# Nanobody variants against a glutaredoxin domain-containing protein

The target is a glutaredoxin domain-containing protein: MKAVVYSKDACPFCVKAINLLNEKNADIEIIKIGVDISKEDMVARIQEQAGVEVQTVPQIFLDEVYIGGFTDLDAYFDKEGALSIDLSDMTL

The starting nanobody, numbered sequentially like the target: EVQLVESGGGVVQPGRSLRLSCAASGFTIRAQFIFWVRQAPGKGLEWIGNIGLGSRTDYNPSLKSLVTISRDDSTNTLYLQMNSLRAEDTAIYYCARAVGGRYNFPYWGKGTLVTVSS

Here is the predicted structure of the unmutated complex.
């Protein structure tokens, strides 16, 4: 499983995300804001690929699929990596 | 702007097959969890299946033998193949996008109606 993590220095949730991904034996690529990419370019890239506007780090992709930040990653693994859909919140 | 547009619905006879399409715009369809849901007249929503990490498909066990989900990344389009259609498969079929690893506020298409009638 390949992970891409948008990160920065002095970022506790970035550390938590990387630690969790290491526990899952992911192959981690770290992209650092202000070193590898600007914040503006991160925002534009995630908007183009995933269709969401996000201003914070961490931002995580797994096998090219957008997961979100640390709490989204943690929730994804709590479901044992299975997609689970709660239809109770949907109104048509 | 993020949009999902379903198509391919119509009236079909029992025992026939039908393929539905979901055209995505405003994002790369490979970059999100995408799923199919249906709603029969007077019924609640029913999950059909989804495609996610590594193009893995997961299906509602009650429908697994009758449906197949596929994705064409070059056209940014998701497909639902339905076989051996029955009258109980009459429903509005929707494709939806989950946002990240949690399914808060999914994006929905307008739906496409499938009527299975002899």
């Amino acid at each position: 499983m390949k992970a891409v993590v948008y990160s920065k220095d002095a970022c506790p949730f970035c550390v938590k995300a990387i630690n969790l991904l290491n526990e899952k034996n992911a192959d981690i690529e770290i992209i650092k804001i202000g070193v590898d990419i600007s914040k503006e370019d991160m925002v534009a890239r995630i908007q183009e690929q995933a269709g969401v506007e996000v201003q914070t780090v961490p931002q995580i992709f797994l096998d090219e699929v957008y997961i979100g930040g640390f709490t989204d990653l943690d929730a994804y693994f709590d479901k044992e990596g299975a997609l689970s859909i709660d239809l109770s919140d949907m109104t048509l | 702007e993020v949009q999902l547009v379903e198509s391919g619905g119509g009236v079909v006879q029992p025992g026939r097959s039908l393929r539905l399409s979901c055209a995505a715009s405003g994002f790369t369809i490979r970059a999100q969890f995408i799923f199919w849901v249906r709603q029969a007249p007077g019924k609640g929503l029913e999950w059909i299946g989804n495609i996610g990490l590594g193009s893995r498909t997961d299906y509602n066990p009650s429908l697994k033998s009758l449906v197949t989900i596929s994705r064409d990344d070059s056209t940014n389009t998701l497909y639902l193949q339905m076989n051996s259609l029955r009258a109980e498969d009459t429903a509005i079929y929707y494709c939806a996008r989950a946002v990240g690893g949690r399914y808060n506020f999914p994006y929905w298409g307008k739906g496409t109606l499938v009527t299975v009638s002899s």

All structures and binding effects here come from computation, not measurement.

1. Problem: The binder's Arg30, in CDR1, lies against the target's Glu64 and forms a salt bridge with it, while Asn50, in CDR2, touches target Leu83. True or false: R30G with N50F costs binding. Solution: True, predicted binding drops sharply. The variant has no reliable pose, so the lost charge pair is only a plausible cause, and neither change can be blamed alone.

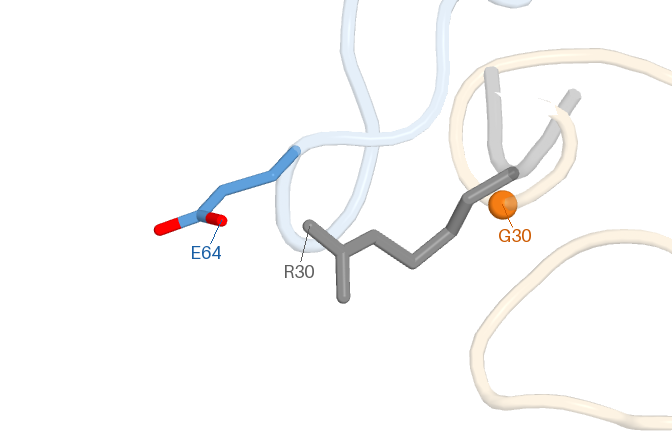
R30G beside target Glu64, with the old side chain in gray, the new residue in orange and the target in blue. Throughout, dashed lines are the polar contacts of just the one model drawn; the text counts only contacts that most of the models share.

2. Problem: F27V shrinks a CDR1 residue that rests on target Ala50, and R30G again removes the partner of target Glu64. Does binding rise? Solution: No, it is predicted to fall steeply, with no dependable placement on the target. Suspicion falls on R30G, common to both steps, although valine may also reach less far than this site needs.

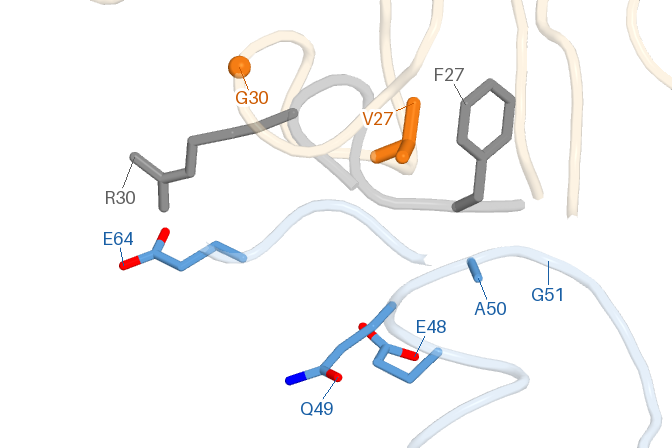
F27V and R30G, with target Glu48 through Gly51 and Glu64.

3. Problem: The binder's Phe33, in CDR1, sits on a hydrophobic patch formed by target Val65, Ile67 and Tyr76. Could you say whether F33M is favourable? Solution: No, it is strongly unfavourable in the prediction, and the pose is uncertain. Methionine is hydrophobic too, but its flexible chain is probably a poor substitute for a broad, rigid ring.

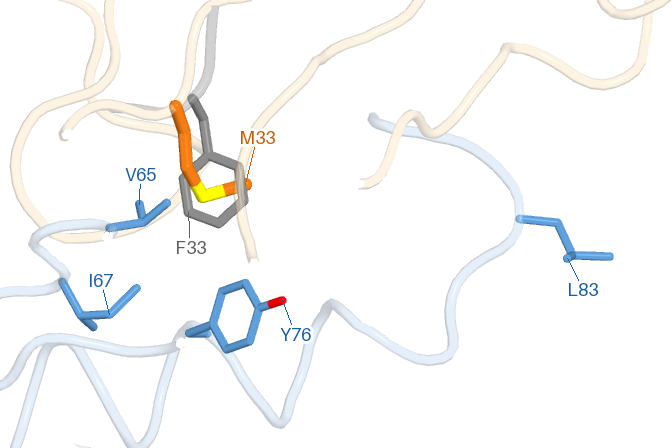
F33M among target Val65, Ile67, Tyr76 and Leu83.

4. Problem: The binder's Gln32, in CDR1, hydrogen-bonds to the backbone of target Ala50, and Gly101, in CDR3, pairs backbone to backbone with target Ile67. Do Q32F and G101W together favour binding or disfavour it? Solution: They heavily disfavour modelled binding, and no trustworthy complex emerges. Phenylalanine cannot make glutamine's side-chain hydrogen bond, and tryptophan may be too bulky so near the target's backbone. Either could be responsible.

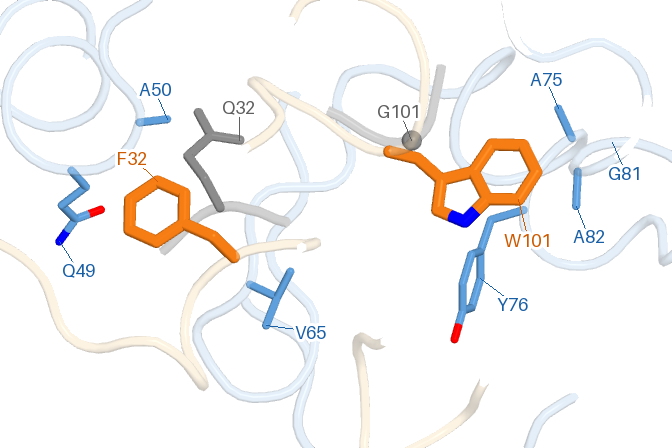
Q32F and G101W, with target residues including Gln49, Ala50, Val65 and Tyr76.

5. Problem: R30Y puts an aromatic ring in place of the arginine that pairs with target Glu64. Can this variant out-bind the incumbent, which is still the starting design? Solution: No, it is predicted to fall far short. Its contacts cannot be read reliably, but this lone change suggests that a large neutral ring cannot stand in for a flexible, positive side chain.

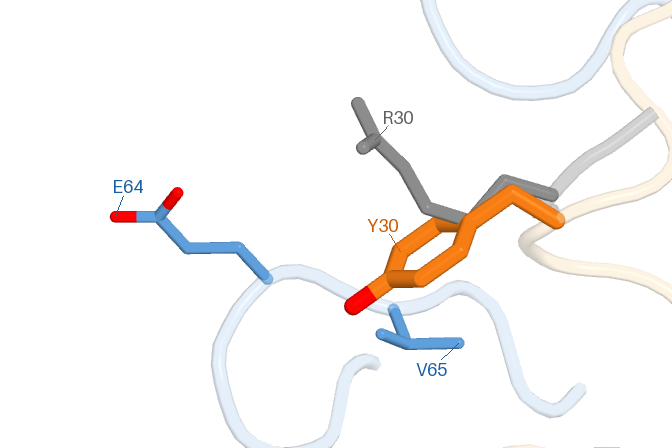
R30Y near target Glu64 and Val65.

6. Problem: F33Y adds a hydroxyl to the ring lying on target Val65, Ile67 and Tyr76, while R56L replaces a CDR2 residue with no consistent target contact. Will the target be bound less tightly? Solution: Yes, far less tightly by computation, and without a settled pose. Burying a polar hydroxyl in a hydrophobic patch could be costly, though R56L may contribute.

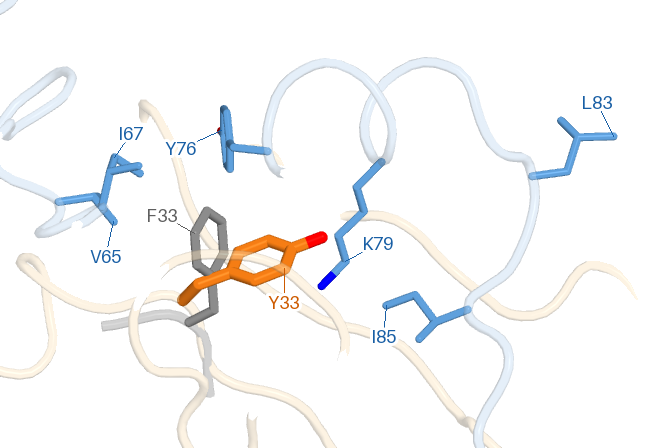
F33Y with target Val65, Ile67, Tyr76, Lys79, Leu83 and Ile85.

7. Problem: The binder's Phe27 rests on target Ala50, and its CDR1 neighbour Thr28 both touches target Gln49 and shares a backbone hydrogen bond with it. True or false: F27W with T28E costs binding. Solution: False, predicted binding improves, and this becomes the incumbent. Glu28 keeps threonine's contacts, while Trp27 only grazes target Glu48 through Gly51. Elsewhere, binder Ala31, Gln32 and Val37 gain packing against target Ala50, Tyr66 and Leu87, respectively, and Arg30 loses its packing on target Glu64 but keeps the salt bridge. The benefit may come from a small resettling of the interface.

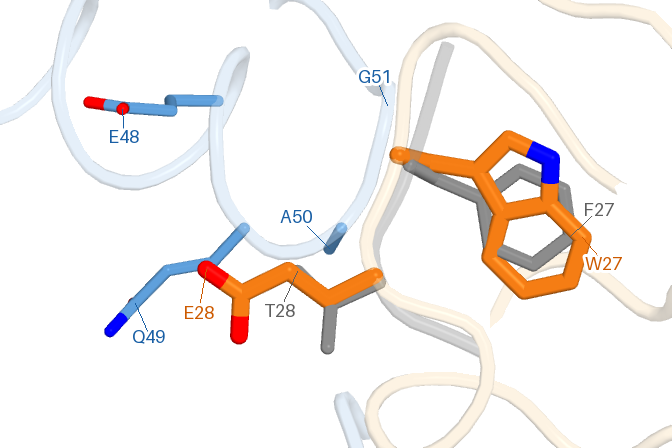
F27W and T28E alongside target Glu48, Gln49, Ala50 and Gly51.

8. Problem: G101A adds a methyl group to the CDR3 glycine whose backbone bonds to target Ile67. Does binding rise? Solution: Yes, computed binding rises, and Ala101 joins Trp27 and Glu28 in the incumbent. The hydrogen bond survives, and alanine now touches target Tyr76. The methyl probably fills a small gap and may also stiffen the loop.

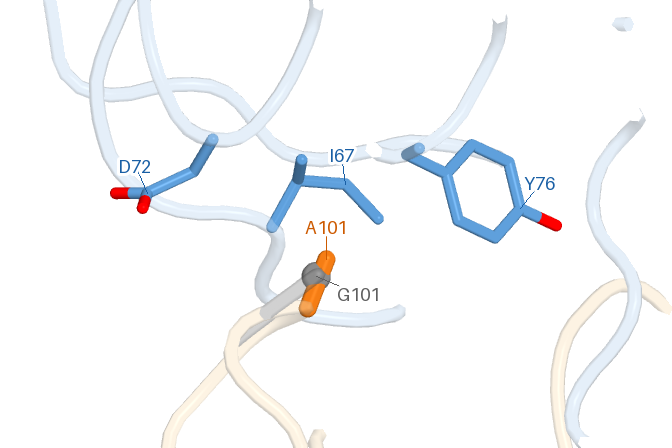
G101A with target Ile67, Asp72 and Tyr76.

9. Problem: In this incumbent, the binder's Trp27 lies against target Ala50. Is W27H a favourable change? Solution: No, the prediction is very unfavourable. His27 makes no lasting contact, binder Glu28 loses its hydrogen bond and packing with target Gln49, and framework Val2 leaves target Gly51. New contacts from CDR3 residues Arg97, Val99 and Tyr107 do not compensate. A large hydrophobic ring at position 27 seems to hold this part of CDR1 in place.

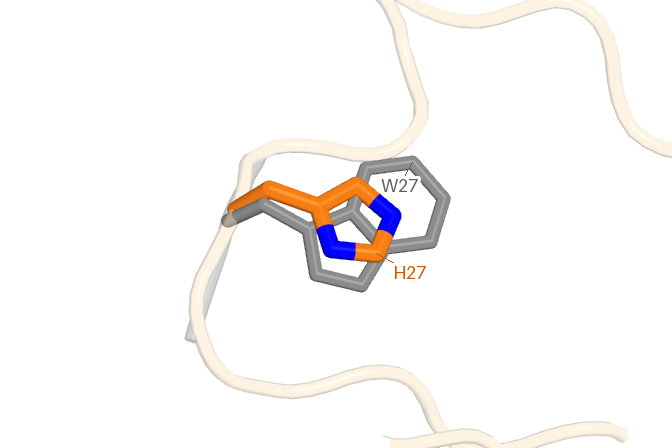
W27H, with the old binder laid onto the new pose and no target residue close enough to draw.

10. Problem: The binder's Phe33 now touches target Leu83 as well as Val65, Ile67 and Tyr76. Does F33T favour binding or disfavour it? Solution: It is expected to disfavour binding greatly, and the binder's position becomes uncertain. Small, polar threonine presumably leaves the patch poorly covered. Taken with methionine and tyrosine, this points to a need for a plain aromatic ring.

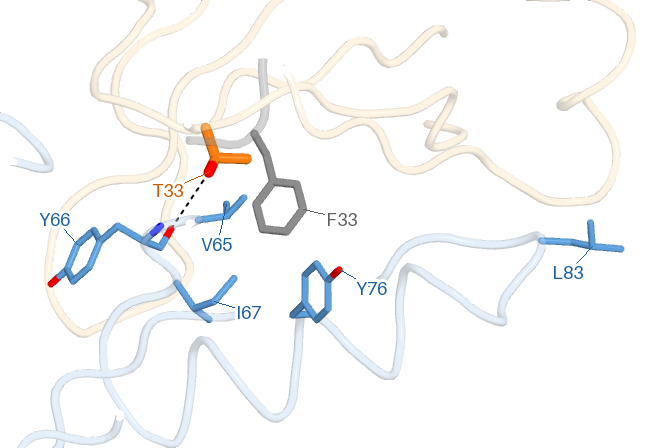
F33T facing target Val65, Tyr66, Ile67, Tyr76 and Leu83.

11. Problem: The binder's Ala31, in CDR1, touches target Ala50 and makes a backbone hydrogen bond with Tyr66, on a target strand. Can A31K out-bind the incumbent? Solution: No, its modelled binding is much weaker. Lys31 gains a salt bridge with target Glu64 but gives up alanine's contacts, and binder Glu28 and Val2 come away from target Gln49 and Gly51. Although binder Gln32 and Arg56 find new contacts, the long side chain appears to push CDR1 out of position.

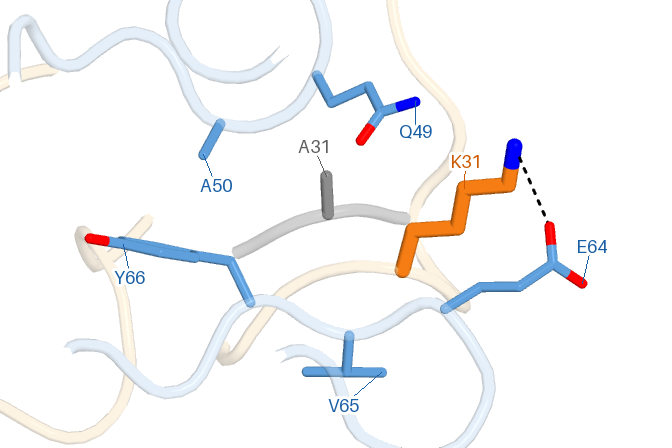
A31K with target Gln49, Ala50, Glu64, Val65 and Tyr66.

12. Problem: A101L enlarges the CDR3 alanine that bonds to target Ile67 and touches target Tyr76. Will the target be held less tightly? Solution: Yes, the predicted loss is large. Leu101 still reaches Tyr76, but the backbone hydrogen bond is gone. There seems to be room for a methyl group, while a larger side chain pries the backbones apart.

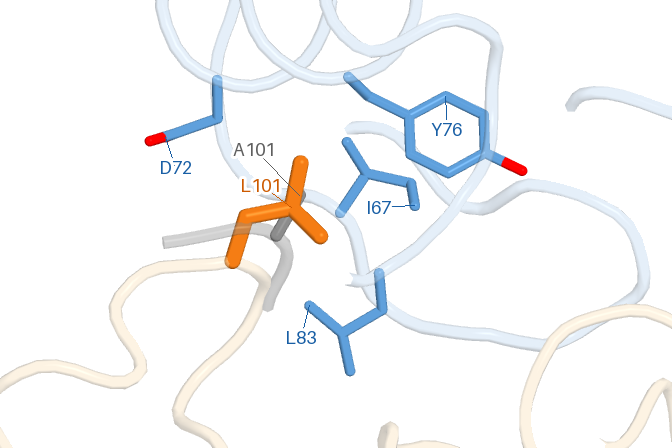
A101L beside target Ile67, Asp72, Tyr76 and Leu83.

13. Problem: Gly26, in the binder's CDR1, skims target Gln47, Glu48 and Gly51. In CDR3, Gly100 brushes target Tyr66 and Ile67, and Arg102 lies against target Asp72 in a salt bridge. True or false: combining G26H, G100M and R102T costs binding. Solution: True, computed binding falls a long way, leaving no credible pose to inspect. Threonine cannot keep the charge pair, and replacing glycines may strain the loops, but these effects cannot be separated.

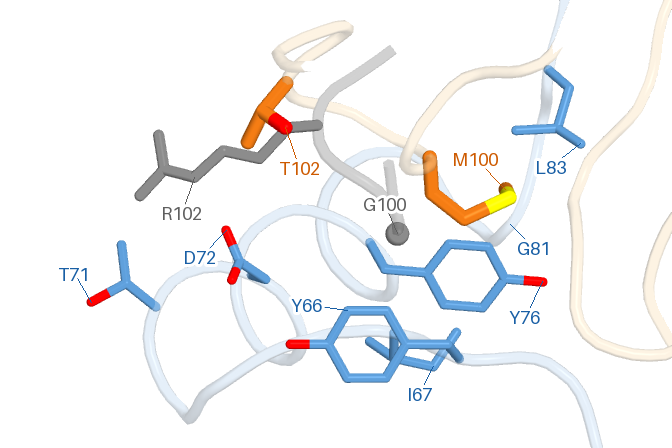
G100M and R102T, with the variant laid onto the earlier design's pose, near target residues including Tyr66, Ile67 and Asp72.

14. Problem: The binder's Glu28 holds target Gln49, Gly54 in CDR2 just reaches target Asp63, and Tyr103 in CDR3 leans on target Lys79 and Leu83. Does binding rise after E28L, G54K and Y103W? Solution: Yes, it is predicted to rise, and all three changes enter the incumbent. Leu28 keeps the backbone bond and packing with Gln49, Lys54 settles against Asp63, and Trp103 covers target Leu83 and Ile85. The larger ring plausibly suits this hydrophobic loop, and lysine complements aspartate's charge, although no salt bridge appears. No single change can take the credit.

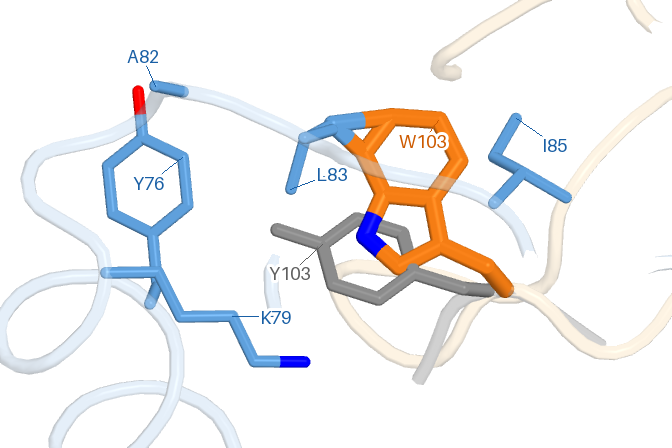
Y103W among target Tyr76, Lys79, Ala82, Leu83 and Ile85.

15. Problem: The binder's Ala31 still touches target Ala50 and bonds to the backbone of target Tyr66. Would you call A31L favourable? Solution: No, it is highly unfavourable for predicted binding. Leu31 lies against target Glu64 instead, and binder Leu28 and Val2 lose their hold on target Gln49 and Gly51, despite new contacts from CDR3 residues Val99 and Tyr107. Leucine and lysine cause similar disruption, so size is a likelier cause than charge.

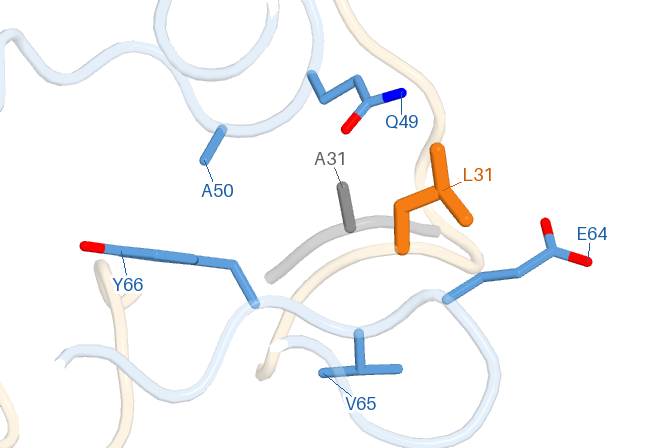
A31L with target Gln49, Ala50, Glu64, Val65 and Tyr66.

16. Problem: The binder's Leu28 sits against target Gln49, and Arg30 pairs with target Glu64. Do L28R and R30A together favour binding or disfavour it? Solution: They disfavour modelled binding, though less severely than the earlier changes involving position 30. Arg28 preserves the backbone bond and packing with Gln49, while Ala30 only brushes target Glu64 and Val65. The missing salt bridge is the likelier cost, although this step does not isolate it.

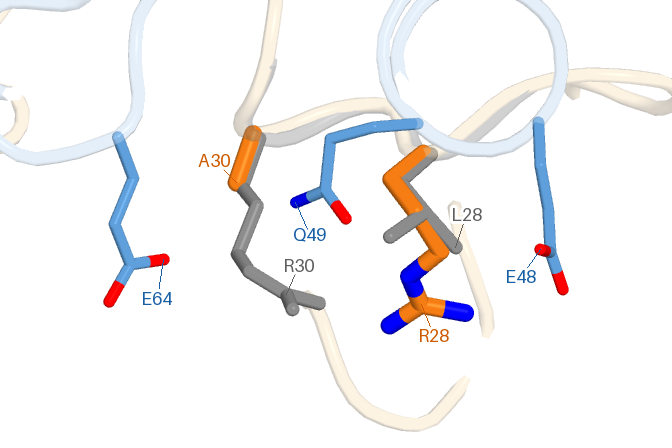
L28R and R30A near target Glu48, Gln49 and Glu64.

17. Problem: L28T and K54G restore the starting residues where the binder touches target Gln49 and Asp63. Can this variant out-bind the incumbent? Solution: No, its expected binding falls short. Thr28 keeps the backbone bond but no longer packs against Gln49, and Gly54 scarcely reaches Asp63. Binder Arg30 and Ala31 gain packing on target Glu64 and Gln49, while Gln32 loses it on target Ala50. Since Trp103 is unchanged, Leu28, Lys54 or both appear to contribute in their own right.

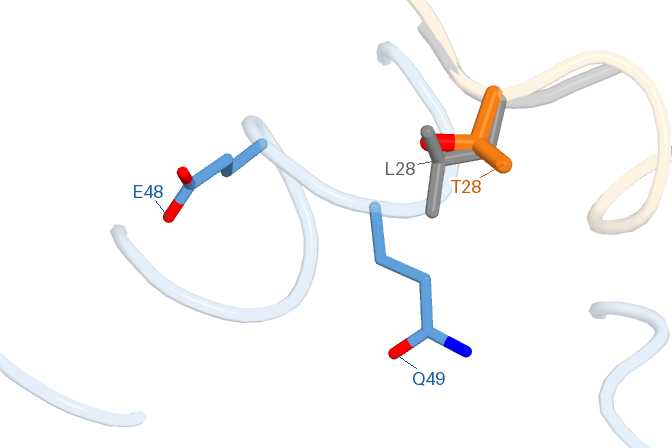
L28T beside target Glu48 and Gln49.

The best design overall is the incumbent from step 14. It carries F27W, T28L, G54K, G101A and Y103W relative to the start, and is predicted to bind far better.

Its sequence: EVQLVESGGGVVQPGRSLRLSCAASGWLIRAQFIFWVRQAPGKGLEWIGNIGLKSRTDYNPSLKSLVTISRDDSTNTLYLQMNSLRAEDTAIYYCARAVGARWNFPYWGKGTLVTVSS

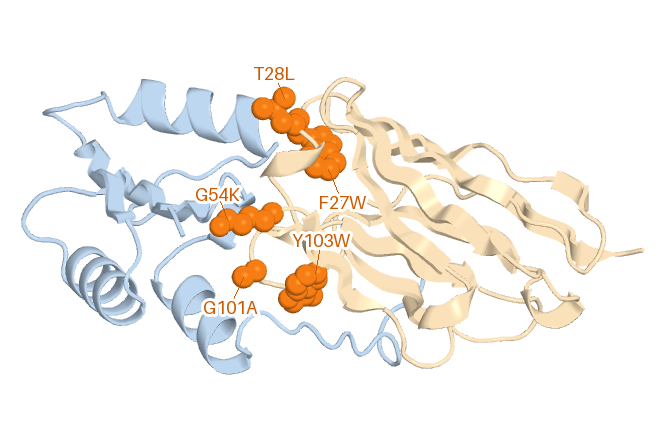
The whole final complex, with the target pale blue, the binder pale orange and the side chains that differ from the start as orange spheres.

What does this target want from a binder? The predictions favour close backbone pairing, with binder positions 28, 31 and 101 hydrogen-bonded to target Gln49, Tyr66 and Ile67. Alanine is the best residue tried at both 31 and 101, while position 28 keeps its bond with varied side chains. They also favour phenylalanine at 33, on the patch around target Val65, Ile67 and Tyr76, a large hydrophobic ring at 27, and arginine at 30, opposite target Glu64.

Support for binder Leu28, Gln32, Lys54, Arg102 and Trp103 comes from combined changes and is less specific, but it fits positive residues facing target Asp63 and Asp72 and a broad ring on target Leu83 and Ile85. The binder's hydrophobic Phe35, Val37, Leu45, Trp47, Tyr94 and Trp108 cradle the target's tail from Ile85 to Leu92, though no step tests them.

The predictions argue against bulk at 31 or 101, replacing Phe33, shrinking the ring at 27 and removing the charge at 30. Even a new salt bridge appears to be a poor trade if it costs the backbone pairing.